Client: A loop tyrosine stands beside a stretch of beta sheet on my target, a DUF3168 domain-containing protein from Bacillota. I have a 64-residue minibinder for that site.

Target: MIDINAEAEKSLGDVKCKAVFQYPKNFNNLPIISYYTVTECGGFYADNGESIQDGHIQIDIWAEIPKECSDLAAEVNEVMTKDSWVREMSMDVPENDKKIYHKTMRFQKYFTL

Starting binder: SSIYERLEEAAKEYARENGYPSIKVYPLFLIRGRYRLNAIFFDKDDDPYPYEVNEDGKVYRLVR

Consultant: That is target Y23, which binder I40, F42 and P48 lean against. All structures and outcomes here are computed, not measured. Each mutant is compared with the template, the best design so far.

Client: Does I40→S/Y60→I do anything to binding?

Consultant: Yes, predicted binding is far weaker, with no reliable pose. Serine probably cannot replace isoleucine's nonpolar packing on target Y23, though Y60, which has no steady contact, may matter to the fold.

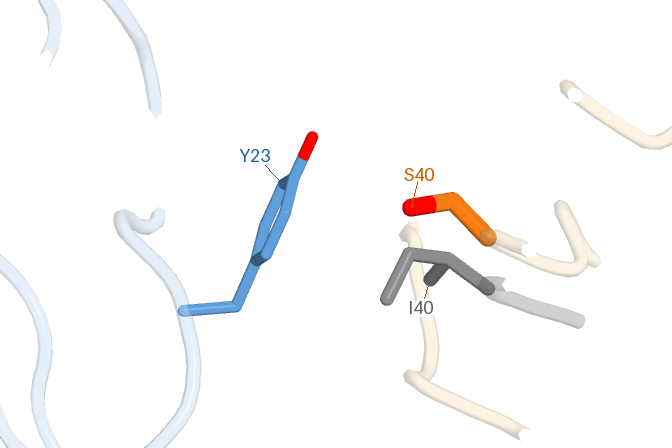
I40→S beside target Y23, with the old side chain gray, the new one orange and the target blue. Dashes in these pictures mark polar contacts in a single prediction; only those that persist from model to model count as bonds in the text.

Client: Would F29→W/F42→Y/D47→A/V63→L make the binder better?

Consultant: Probably not; it looks far worse and has no dependable placement. F29, on strand 2, lies against target M89, M91 and R106. Tryptophan may be too bulky there, but any of the four could be responsible.

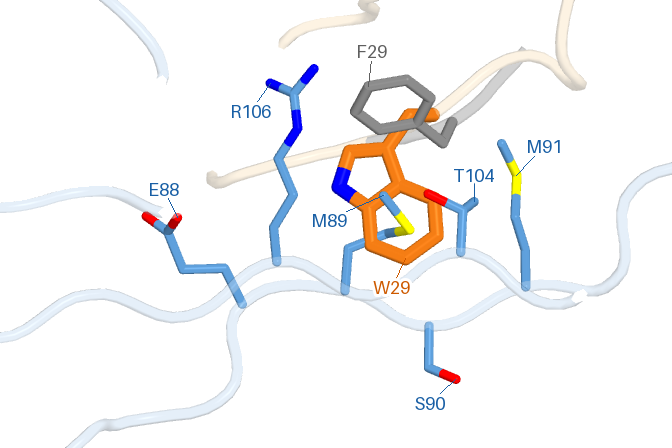
F29→W, laid onto the earlier pose, near target M89, M91 and R106.

Client: True or false: L30→K/I40→V/P48→D/V63→L binds about as well as the template?

Consultant: False; it is predicted to bind far worse, in no clear orientation. Trimming I40 and putting a charge at P48 may strip nonpolar cover from target Y23. V63's packing on target Y36 could also suffer.

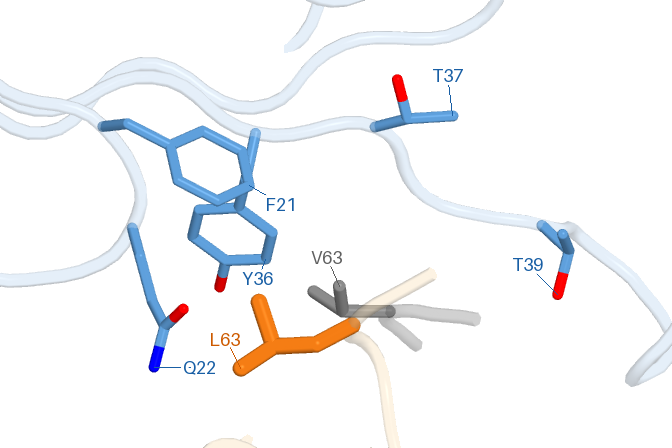
V63→L near target Y36 and T37.

Client: Verdict on Y26→W/V63→G?

Consultant: Beneficial, as modelled, so this becomes the template. In its loop, W26 keeps tyrosine's contacts with target V93, H102 and T104, reaches M91, and hydrogen-bonds to D60 and T104. A larger ring with a polar NH seems to suit this mixed surface. Near the binder's end, G63 trades packing on target Y36 for a backbone hydrogen bond with T37. Either substitution could supply the gain.

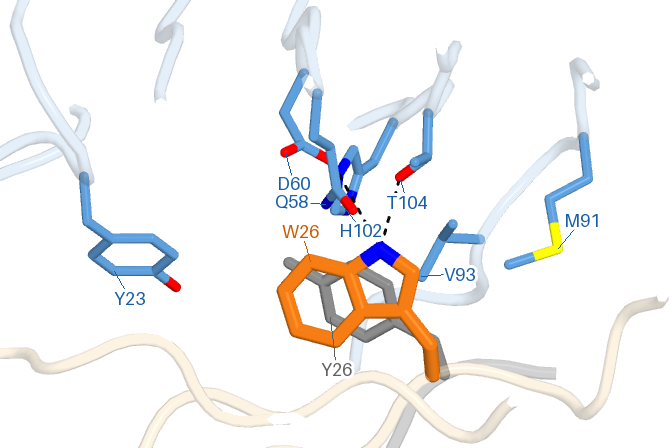
Y26→W among target D60, M91, V93, H102 and T104.

Client: Does F29→V/F42→Q/P48→R/Y60→F affect binding?

Consultant: Yes, it greatly weakens predicted binding, leaving no trustworthy pose. The likely cost is lost packing, from F29 on the target's methionines and from F42 and P48 on its Y23.

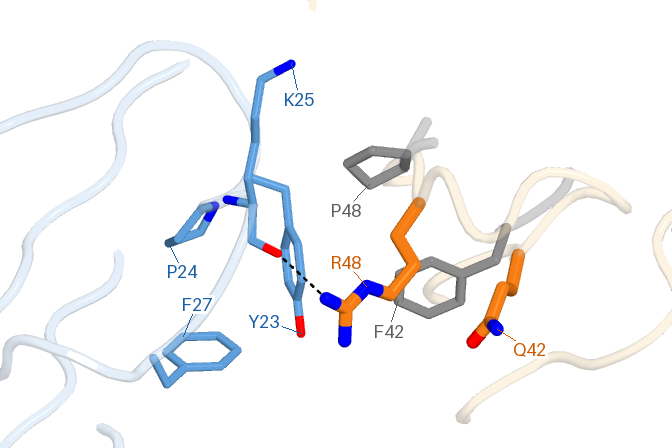
P48→R/F42→Q near target Y23 and K25.

Client: Would R36→F/N38→W/F42→Y/G63→V be an improvement?

Consultant: Probably not; it looks far worse, and its position is uncertain. N38, on strand 3, hydrogen-bonds to target Y36 and Q58, a spot tryptophan may crowd. Valine might also disturb G63's backbone pairing.

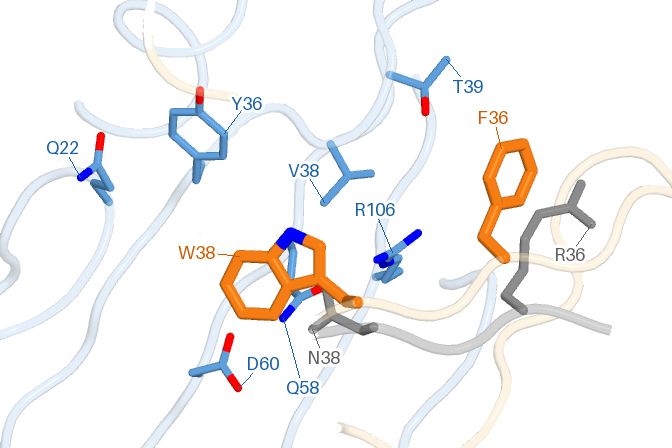
N38→W/R36→F near target Y36, Q58 and R106.

Client: N38→E/P50→T/E52→Q/G63→V and the template bind about equally. True or false?

Consultant: False; expected binding is far worse, with no convincing pose. On strand 4, E52 loses the charge that pairs with target R106, and P50 loses the ring resting on target Q22 and Y36. These effects cannot be separated from those at 38 and 63.

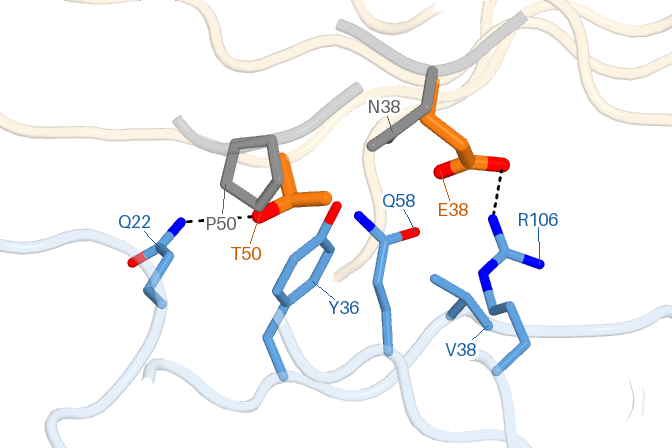
N38→E/P50→T near target Q22, Y36 and Q58.

Client: Your verdict on I31→L/V53→T?

Consultant: Beneficial in the prediction, and both carry forward. L31 touches target E88 and M89 as isoleucine does, while position 53 has no steady contact either way. Binder K24 switches a hydrogen bond from target H102 to Y23, but the contacts don't really explain the gain.

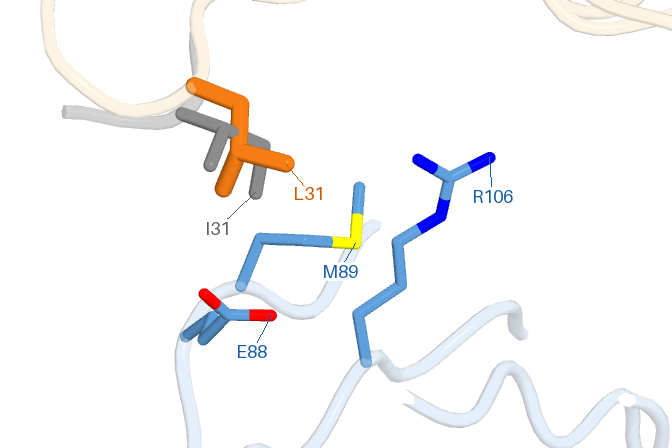
I31→L beside target E88 and M89.

Client: Does E52→V/L62→G change binding at all?

Consultant: Yes, computed binding is far weaker, and no reliable complex emerges. Valine cannot form E52's salt bridge to target R106, and glycine has no side chain to replace L62 on target Y36 and V38. Either loss could account for it.

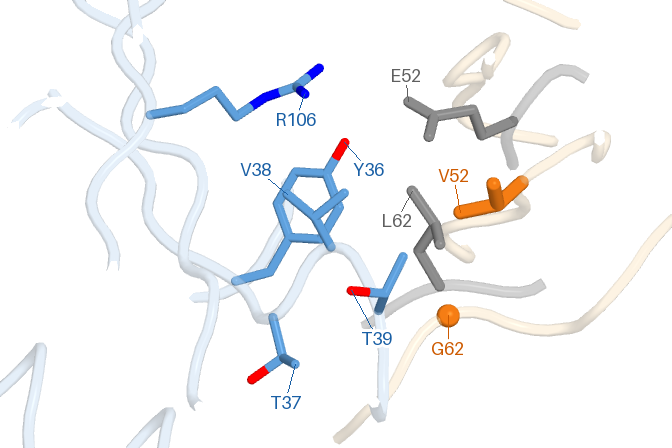
L62→G/E52→V near target Y36, V38 and R106.

Client: Would I3→L/L30→F/F41→M/R64→Q help?

Consultant: Probably, yes; it looks better and becomes the template. The first three positions have no steady target contact, and 64 goes from grazing target N5 and T37 to grazing E40. Elsewhere, W26 gains packing on target D60 and K24 regains its bond to target H102, while other contacts go. The benefit may be indirect.

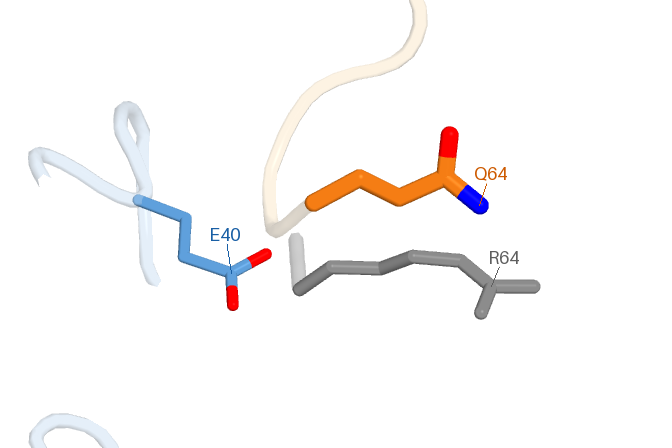
R64→Q near target E40, with the old binder laid onto the new pose.

Client: Claim: N38→Q/T53→V matches the template. True or false?

Consultant: False; modelled binding is far worse. Q38 keeps the bonds to target Y36 and Q58 and adds R106, while 53 still has no steady contact. However, W26 loses its bond to target D60, and K24 its bond to target H102. The longer side chain may shift the binder.

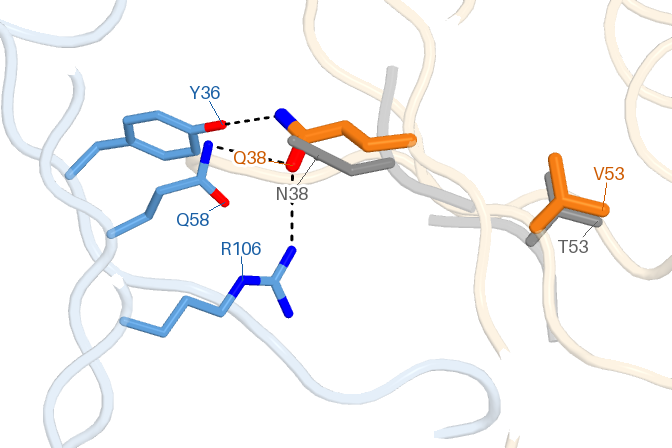
N38→Q/T53→V with target Y36, Q58 and R106.

Client: Verdict on N38→Q/I40→T?

Consultant: Strongly detrimental, by prediction. Q38 again reaches target R106, the same W26 and K24 bonds disappear, and T40 loses isoleucine's hold on target Y23. Glutamine is the shared suspect, though it never appears alone. An extra hydrogen bond need not improve an interface.

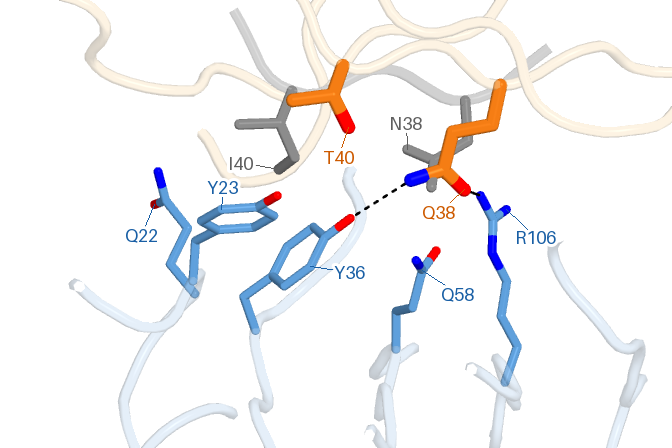
N38→Q/I40→T near target Y23, Y36, Q58 and R106.

Client: Does W26→K/G63→A do anything to binding?

Consultant: Yes, predicted binding falls sharply, with no settled pose. Lysine could in principle pair with target D60, but it lacks the broad ring that covers target M91, V93 and H102. Alanine may also restrict the backbone where G63 bonds to target T37 and V38.

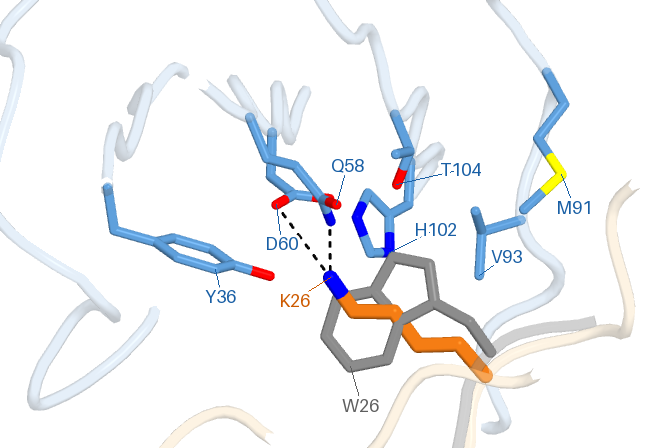
W26→K near target D60, M91, V93 and H102.

Client: Would W26→Y/P50→I make a better binder?

Consultant: Probably not; it looks far worse. I50 keeps proline's partners, target Q22 and Y36, whereas Y26 retains only target V93 and H102, losing D60, M91 and T104. That points to the missing tryptophan without proving it.

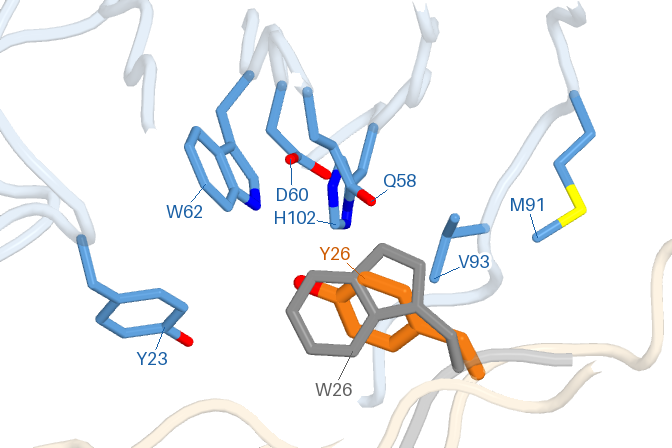
W26→Y near target D60, M91, V93 and H102.

Client: True or false: P27→L/I40→V leaves binding about the same?

Consultant: False; it is expected to be far worse. V40 still meets target Y23, while L27 keeps target M91 and V93 but loses P94. Neighboring W26 picks up target Y23 and W62 and drops its bond to D60, so rigid proline may help aim that ring.

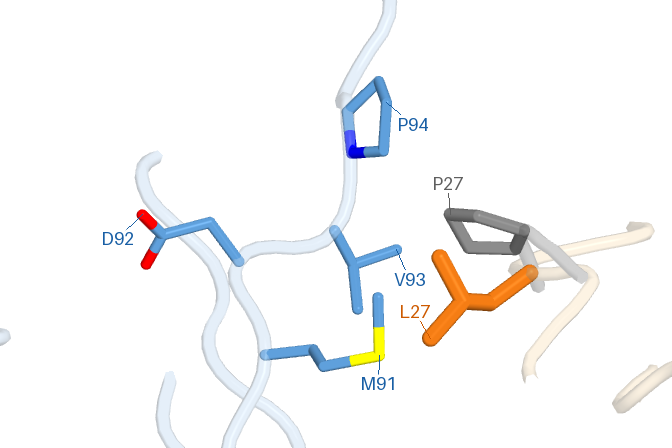
P27→L beside target M91, V93 and P94.

Client: What is the verdict on K24→M/L31→V?

Consultant: Very detrimental, as computed. On strand 1, M24 still rests on target Y23 but lacks lysine's salt bridge to target E95 and hydrogen bond to H102. V31 keeps target E88 and adds M89, making the lost amine the likelier cause.

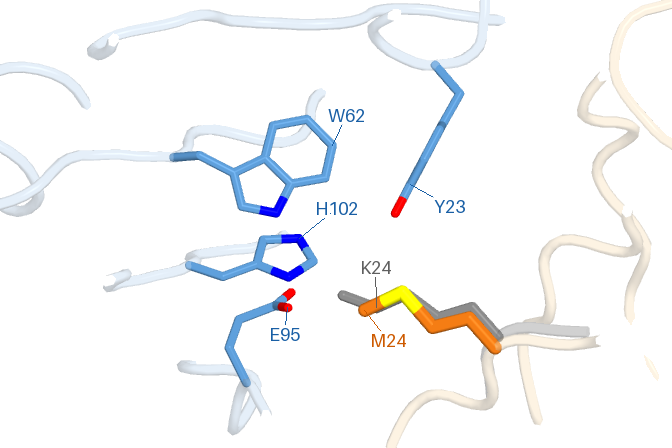
K24→M near target Y23, E95 and H102.

Client: Does W26→P/Q64→R alter binding?

Consultant: Yes, modelled binding is far weaker. Of tryptophan's partners, proline keeps only target V93. Position 64 merely brushes the target before and after, so losing the large ring probably dominates.

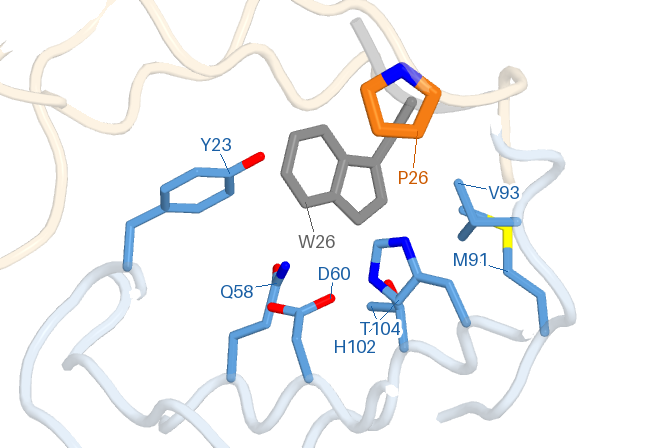
W26→P near target D60, V93 and H102.

Client: Would L31→F/R32→D improve things?

Consultant: Probably not; it looks far worse. F31 touches target E88 as leucine does. In the adjoining loop, R32 forms a salt bridge with target E88 and both lies against and hydrogen-bonds to H56, whereas D32 holds nothing steadily. A short acid is plausibly repelled by that glutamate.

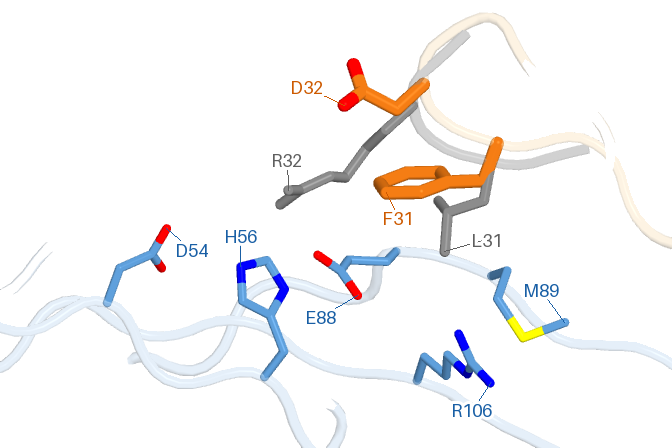
L31→F/R32→D near target H56 and E88.

Client: Which design comes out best overall?

Consultant: The one carrying I3→L/Y26→W/L30→F/I31→L/F41→M/V53→T/V63→G/R64→Q. It is predicted to bind far better than the start, with a confidently modelled interface.

Final binder: SSLYERLEEAAKEYARENGYPSIKVWPLFFLRGRYRLNAIMFDKDDDPYPYETNEDGKVYRLGQ

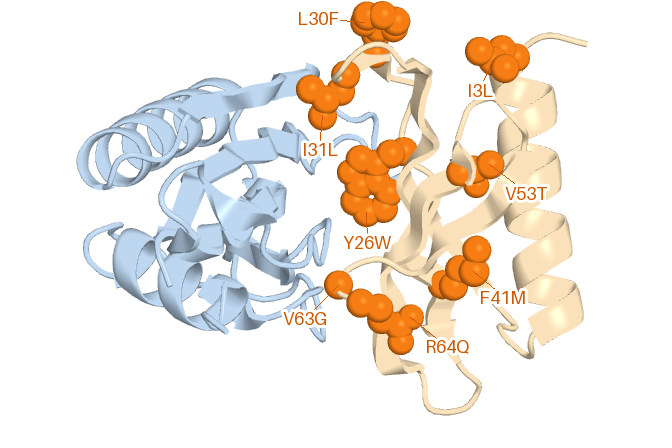
The final complex, with the target pale blue, the binder pale orange and side chains that differ from the start as orange spheres.

Client: What does this target want from a binder?

Consultant: The predictions favor tryptophan at 26, covering target M91, V93 and H102 while bonding to D60 and T104, with proline beside it at 27. They favor nonpolar packing from F29 on the target's methionines, from I40, F42 and P48 around target Y23, and from P50 and L62 on target Y36. Complementary charges accompany this: K24 for target E95, R32 for target E88 and E52 for target R106. A short amide at 38 and glycine at 63, whose backbone pairs with the target's, complete the pattern.

Since substitutions always come in groups here, each preference is an inference. On that basis, the predictions argue against shrinking W26, lengthening N38, putting polar residues at 40, 42 or 48, and neutralizing or reversing those paired charges.